A binding site made mostly of loops poses an awkward chemical problem. On DmsD, a Tat proofreading chaperone from Yersiniaceae, the site mixes prolines, valines and aromatic rings with glutamates and exposed backbone. A binder has to cover the greasy parts without stranding the polar ones, which need new hydrogen-bond partners once water is pushed away.

The target sequence: MSAESISLTGKVLGATLFYPPGTEEVQPLVALLKANEWMSQWPFASEEAKNQARQMFSQIDAAPENLDDAYQRLFVGPYALPAPPWGSVYLDKESVVFGDSTLALRQWMRENGIEPHLAQAEPEDHIGLLLMMSAWLAENSPSLLDDFLTLHVLPWAGRYFELLIQRAEHPFYLGVALLAGSTLQGWKQQRGLQTPVVDLYF

The starting binder, a 118-residue nanobody: EVQLVESGGGLVQPGGSLRLSCAASGFTFSSYTDSWVRQAPGKGLEWIGRIFDNGFTQYNPSLKSLVTISRDNSKNTLYLQMNSLRAEDTATYYCARTGLLSPDETYWGQGTTVTVSS

This is the structural model for those sequences.
Amino acid sequence: MSAESISLTGKVLGATLFYPPGTEEVQPLVALLKANEWMSQWPFASEEAKNQARQMFSQIDAAPENLDDAYQRLFVGPYALPAPPWGSVYLDKESVVFGDSTLALRQWMRENGIEPHLAQAEPEDHIGLLLMMSAWLAENSPSLLDDFLTLHVLPWAGRYFELLIQRAEHPFYLGVALLAGSTLQGWKQQRGLQTPVVDLYF
Amino acid sequence: EVQLVESGGGLVQPGGSLRLSCAASGFTFSSYTDSWVRQAPGKGLEWIGRIFDNGFTQYNPSLKSLVTISRDNSKNTLYLQMNSLRAEDTATYYCARTGLLSPDETYWGQGTTVTVSS
């Protein structure tokens, strides 16, 4: 039950943060989140966070910025991203992409027999990829999930969602940030994990 | 002074190929992304793709099969290879460099014009 619930929530939230919203991976998820039925079936987030997210999702069609433009602004560029989605920006000095913490993630994956199969050449510490990896581990290698979350997600993801909430502006990504932040806290609490105390550089 | 200078534009026939260059100089920050962006006559800006300082690339999905972005670190030069060019690829092509830590520090080149005409 808990593994299936982590897998479901990780897949949905990971895909919405990784793929462009016009893709076949995300279009049905936008429709799902705009409807009300997911509210009663979403296993981890607080009721307050779910209500706030639903309120944001109800505003998607009225937003002055279209969803593809919001994705471009928040994840792509060419301007600096308001909340950069890569762990190394937060964890490594100089806030570099593909830094020492990215290499540490790659080493952790190799040591545990995990080979990434990415559709794009994205650094592995992209928040969307990490949430989808959490889902995969919950289903396929659940003994690795706690170390993965503790070492590679929890040290920085809270700060990432804090920034995304402050800066997303578009109601879809604001709703996703509210839901994802509360969902990750729920994963942490259910599994009895502690967030490591580390210096953040972003 | 910081500069980005595009070159390599010109007239090309449909079906042809062209490589654009963007020479960067004067930058002091060590972590950045470089982008190619184009603007067709009378249209808005269209993002083509980007390359990170460590070489990873990402592309506009509608253009991914037609373009390749690369970088020569020894020359501090960004490249855009375009293949199978069509009339709708006629545009001014710009490079941009953005420092990761400062959203207000995006620098643009002056652009180079590509015309695809039979």

All structures and outcomes here were predicted by computer, and none was tested at the bench. Residues are numbered sequentially along each chain, not by an antibody scheme.

## Trial 1: F52L and Q58H

The first trial changed the binder's CDR2 loop, replacing Phe52 with leucine and Gln58 with histidine. The starting design had no reliable placement on the target, so neither residue had known partners. The double mutant was predicted to perform worse than the start. It could not be placed either, and the effects of the two mutations could not be separated.

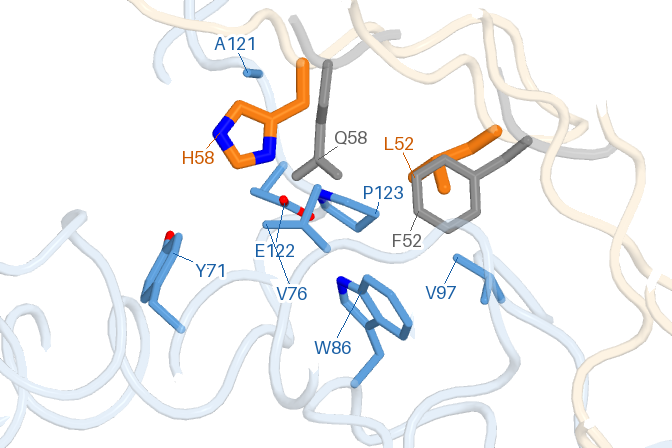
F52L and Q58H near target Trp86, Val97 and Glu122, with old side chains in gray, new ones in orange and target residues in blue. In every panel, a dashed line is a polar contact in that particular model; some don't hold up in repeat predictions, and the text doesn't count them.

## Trial 2: L100K

In CDR3, L100K put a flexible, positively charged lysine in place of Leu100, whose contacts were unknown. Checked in silico, it looked like a downgrade. Burying a charge is costly, but without a trustworthy complex that explanation remained a guess.

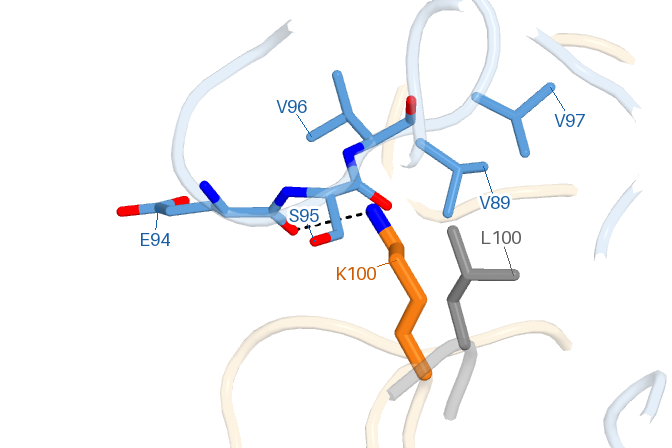
L100K with target Val89, Glu94 and Val97.

## Trial 3: L101M

Next door, Leu101, also without assigned contacts, became methionine. The mutation left predicted binding neither stronger nor weaker, and the starting design was kept. The binding geometry stayed uncertain, though a tie was reasonable for two hydrophobic side chains of similar size.

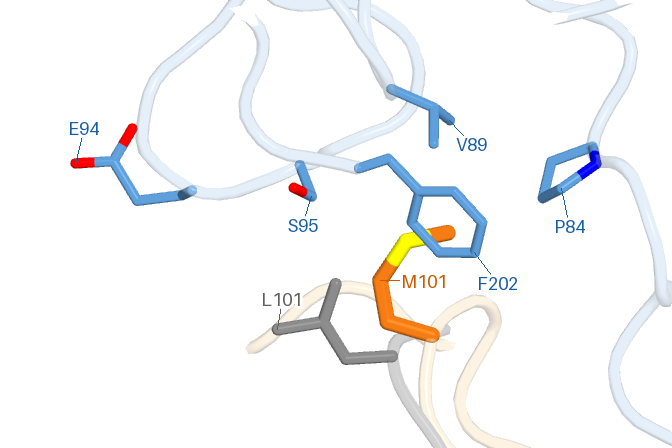
L101M with target Glu94, Ser95 and Phe202.

## Trial 4: R50W

R50W traded the charge of CDR2's Arg50, whose partners were not yet defined, for a broad aromatic ring. Against the target, the tryptophan form was predicted to do worse than the start. No dependable structure emerged to show why.

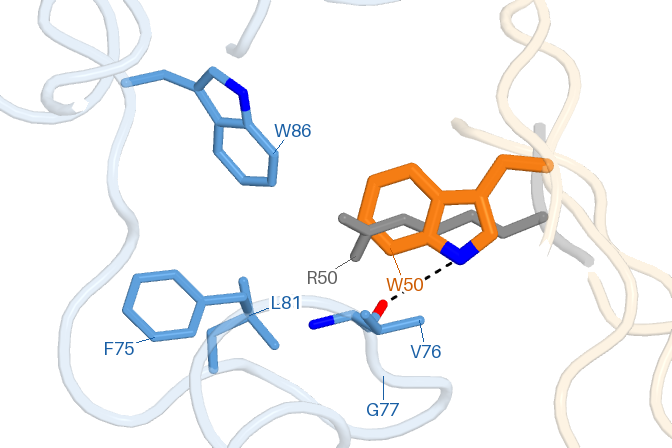
R50W with target Phe75, Val76 and Trp86.

## Trial 5: N54W

Tryptophan was also tried in place of the binder's small, polar Asn54, another CDR2 residue with no established contacts. The computed result was a step down. The variant had no settled position from which to read a cause, and the start remained the best design so far.

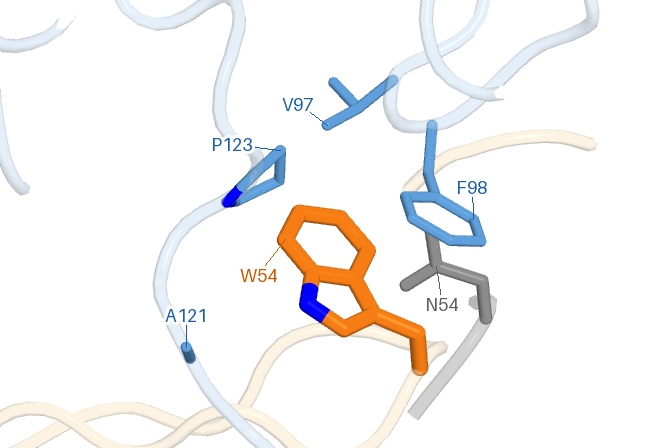
N54W with target Val97, Phe98 and Pro123.

## Trial 6: Q58N

Q58N kept the amide of the binder's Gln58, whose partners were unknown, but shortened its side chain by one carbon. This strengthened predicted binding, and the variant became the best design so far.

The nanobody now had a credible placement, with Asn58 hydrogen-bonded to the backbone of target Ala121. The shorter side chain may have presented its amide at a better distance, with less flexibility to give up on binding.

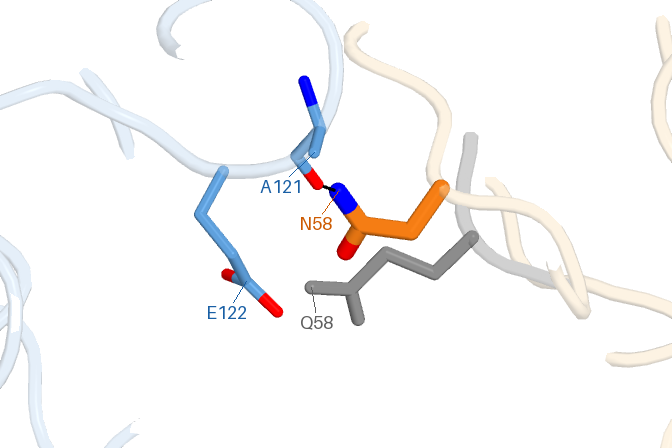
Q58N with target Ala121 and Glu122.

## Trial 7: S35G and P103G

Two binder residues became glycine: Ser35, which rested against target Pro78, and Pro103, which lay against target Ala80. This form was predicted to perform far worse than the Q58N design, and its position on the target became uncertain. Glycine removes side-chain contact and loosens the backbone, so either mutation could have been responsible.

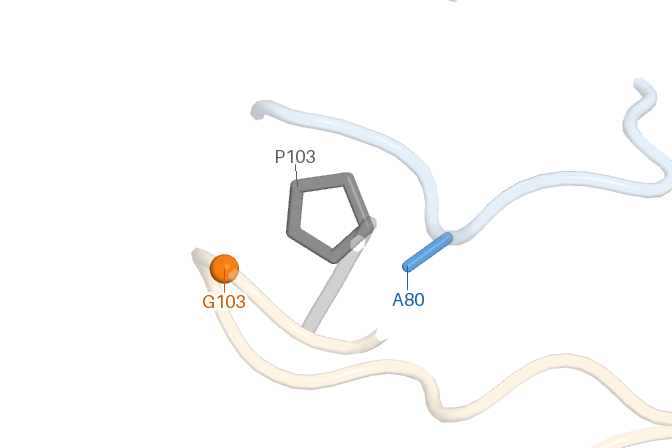
P103G beside target Ala80, with the variant laid onto the earlier design's pose.

## Trial 8: S31N and N58R

Ser31 in CDR1, which only grazed target Glu94 and Ser95, became asparagine, while Asn58, bonded to the backbone of target Ala121, became arginine. In silico, the pair looked like a downgrade, and the complex was no longer well defined. Arginine may have been too long to preserve the backbone bond, but S31N could also have contributed.

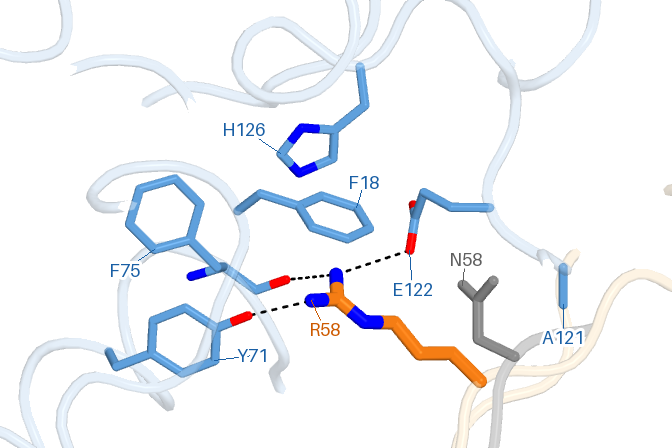
N58R with target Phe75, Ala121 and Glu122.

## Trial 9: T98I

Thr98 in CDR3 hydrogen-bonded to the backbone of target Pro78 and nestled against Tyr79 and Ala80. Replacing it with isoleucine made predicted binding far weaker, leaving no reliable arrangement of the two proteins. Both side chains branch close to the backbone, but isoleucine is larger and lacks a hydroxyl. The lost hydrogen bond was a likely cause, perhaps along with crowding.

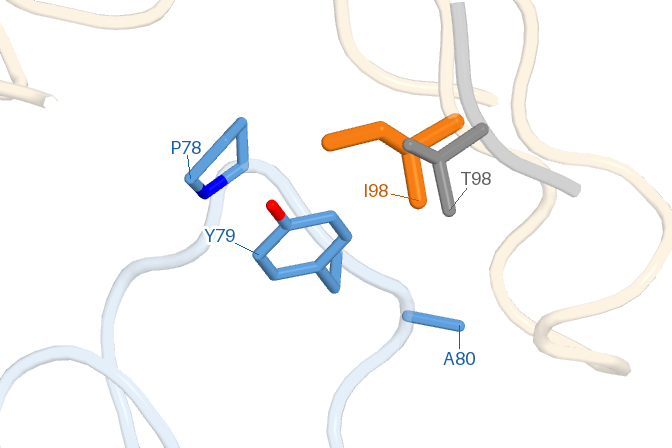
T98I with target Pro78, Tyr79 and Ala80.

## Trial 10: T33F and L100I

Thr33 in CDR1, which had no consistent contact with the target, became phenylalanine. Leu100, which touched target Val97, became isoleucine. This form was predicted to perform far better than the Q58N design, and both mutations were carried forward.

Phe33 now lay against target Pro78, and Ile100 met target Val89. Elsewhere, binder Ser30 reached target Glu94 and binder Ser31 bonded to the backbone of target Ser95, while binder Leu101 and Pro103 let go of target Phe202 and Ala80, respectively. The new ring plausibly filled hydrophobic space that threonine could not reach, although this trial alone could not divide the credit.

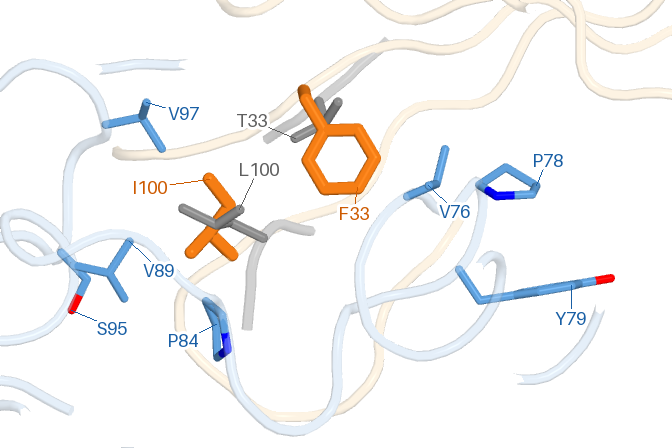
T33F and L100I with target Pro78, Val89 and Val97.

## Trial 11: S31I

S31I placed a branched hydrocarbon where the binder's Ser31 had bonded to the backbone of target Ser95 and touched Val96. By computation, it was a large downgrade.

Ile31 contacted target Glu94 and Val96, but the hydrogen bond was gone. Binder Ser30 lost its contact with Glu94, and binder Asn54 exchanged its contact with target Phe98 for a bond to the backbone of Val97. A small polar residue apparently suited this stretch of target backbone better than a bulky, greasy one.

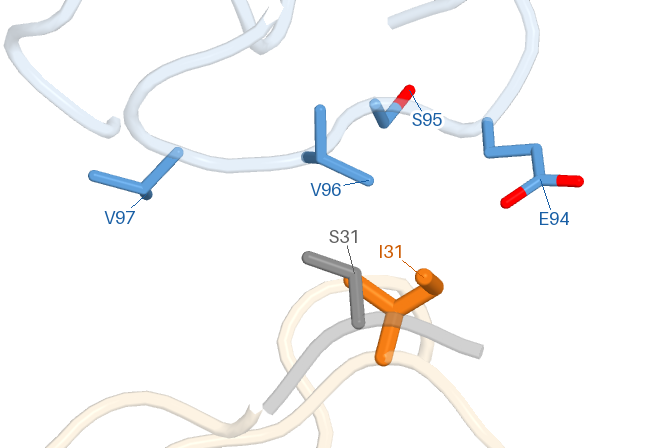
S31I with target Glu94, Ser95, Val96 and Val97.

## Trial 12: S31T and R50F

Here the same serine became threonine, and Arg50 became phenylalanine. The arginine had hydrogen-bonded to the backbone of target Phe75 and Val76, leaned on Trp86 and formed a salt bridge with Glu122. Together, the mutations made the binder far less potent in the prediction, with no clear placement.

Phenylalanine could supply none of arginine's polar interactions, whereas threonine kept a hydroxyl. That made R50F the likelier cause, though neither mutation was tested alone.

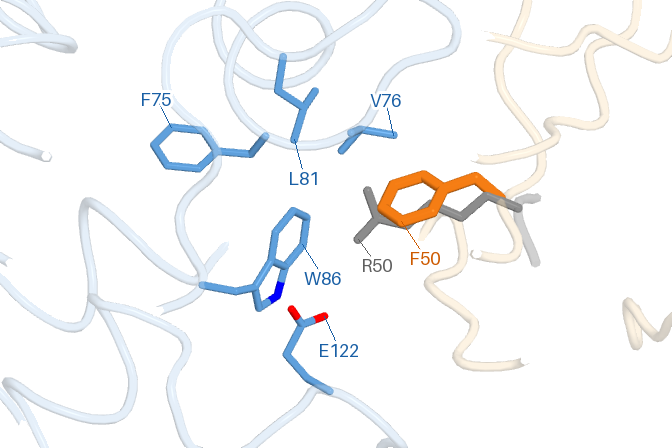
R50F with target Phe75, Val76, Trp86 and Glu122.

## Trial 13: F56L

Phe56 in CDR2, which sat against target Phe98, Ala121, Glu122 and Pro123, was trimmed to leucine. The leucine form was predicted to perform better and became the best design so far.

Leu56 kept those neighbors and added target Gln120. Binder Ser30 and Ser31 gained bonds to the backbone of target Glu94 and Val97, respectively, and binder Phe52 reached target Pro123. The smaller side chain may have let both CDR1 and CDR2 settle more closely.

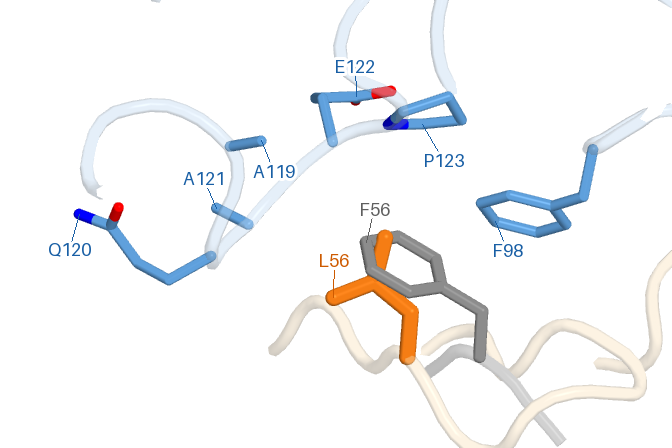
F56L with target Phe98, Gln120, Ala121, Glu122 and Pro123.

## Trial 14: R50V

The binder's Arg50, still linking the backbone of target Phe75 and Val76 with the charge of Glu122, was changed to valine. Checked in silico, this looked like a severe downgrade, and the nanobody could no longer be placed with confidence. Large aromatics and a small aliphatic residue had now all appeared here in losing variants, suggesting that arginine's charge and hydrogen bonding mattered more than its bulk.

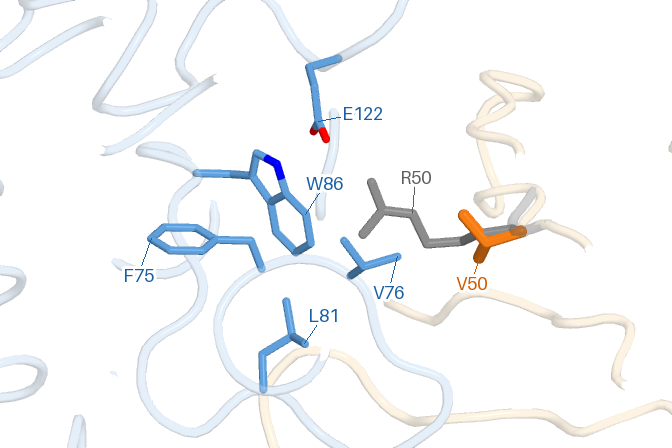
R50V near target Phe75, Val76 and Glu122, with the variant laid onto the earlier design's pose.

## Trial 15: I100L

I100L returned the binder's Ile100, which touched target Val89, to the original leucine. Predicted binding was about the same, so isoleucine stayed.

Leu100 lay against target Pro84 and Trp86 instead. Binder Arg50 also touched Trp86, and Ser30 bonded to target Glu94 itself rather than its backbone. Binder Ser31 lost its bond to target Val97, and Phe33 its contact with target Pro78. The tie suggested that T33F had supplied most of the gain in trial 10, although Leu56 had since been added, and the Pro78 contact alone did not explain that gain.

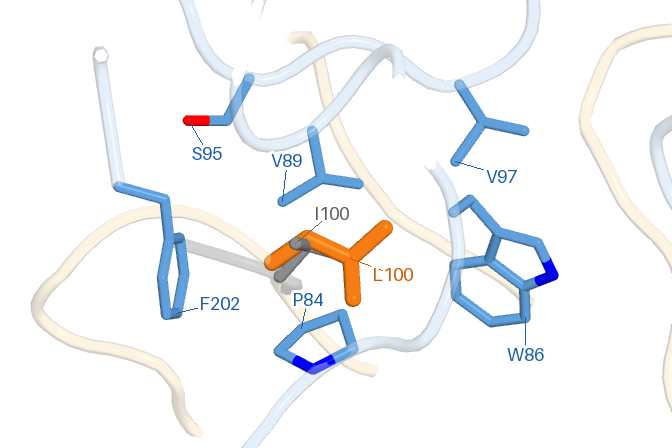
I100L with target Pro84, Trp86 and Val89.

## Trial 16: L101Y

Leu101 in CDR3, resting beside target Glu94 and Ser95, became tyrosine. This form was predicted to perform on a par with the best design so far and was not kept. Tyr101 retained target Ser95 and exchanged Glu94 for Phe202, while binder Phe33 lost touch with target Leu81. Together with the earlier methionine result, this pointed to a position that tolerated several large side chains.

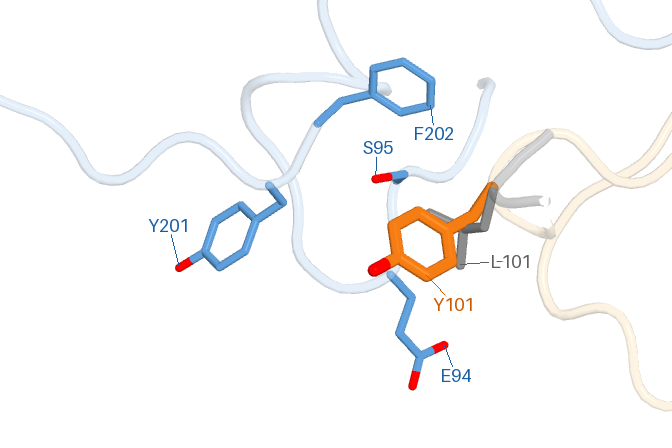
L101Y with target Glu94, Ser95, Tyr201 and Phe202.

## What the target wants from a binder

The best design overall came from trial 13. It carried T33F, F56L, Q58N and L100I, ranked far above the start and had a confidently predicted interface.

Its sequence: EVQLVESGGGLVQPGGSLRLSCAASGFTFSSYFDSWVRQAPGKGLEWIGRIFDNGLTNYNPSLKSLVTISRDNSKNTLYLQMNSLRAEDTATYYCARTGILSPDETYWGQGTTVTVSS

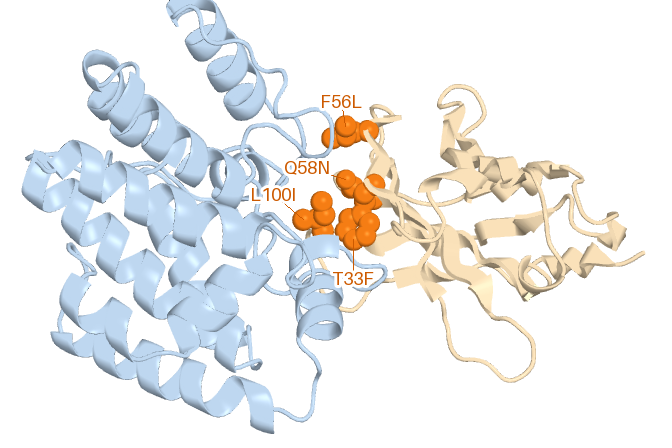
The whole final complex, with the target in pale blue, the binder in pale orange and side chains that differ from the start as orange spheres.

The predictions favored polar side chains that could reach the target's backbone: serine at binder position 31 for target Ser95 and Val97, asparagine at 58 for Ala121, threonine at 98 for Pro78, and arginine at 50 for Phe75 and Val76, with its salt bridge to Glu122.

Around these, they favored well-fitted hydrophobic residues: phenylalanine at binder position 33 against target Gly77, Pro78 and Leu81, and leucine at 56 against target Phe98 and the loop from Gln120 to Pro123. Binder Phe52 covered target Trp86, Val97, Phe98 and Pro123, while the untested framework residues Val37, Trp47 and Trp108 met the target between Gln72 and Tyr79. Binder position 100 accepted leucine or isoleucine, and 101 accepted leucine, methionine or tyrosine.

The predictions argued against hydrophobic replacements at binder positions 31, 50 and 98, lysine at 100, tryptophan at 54, and glycines at 35 and 103 together. On this site, they favored covering greasy surface while keeping the target's backbone supplied with hydrogen-bond partners.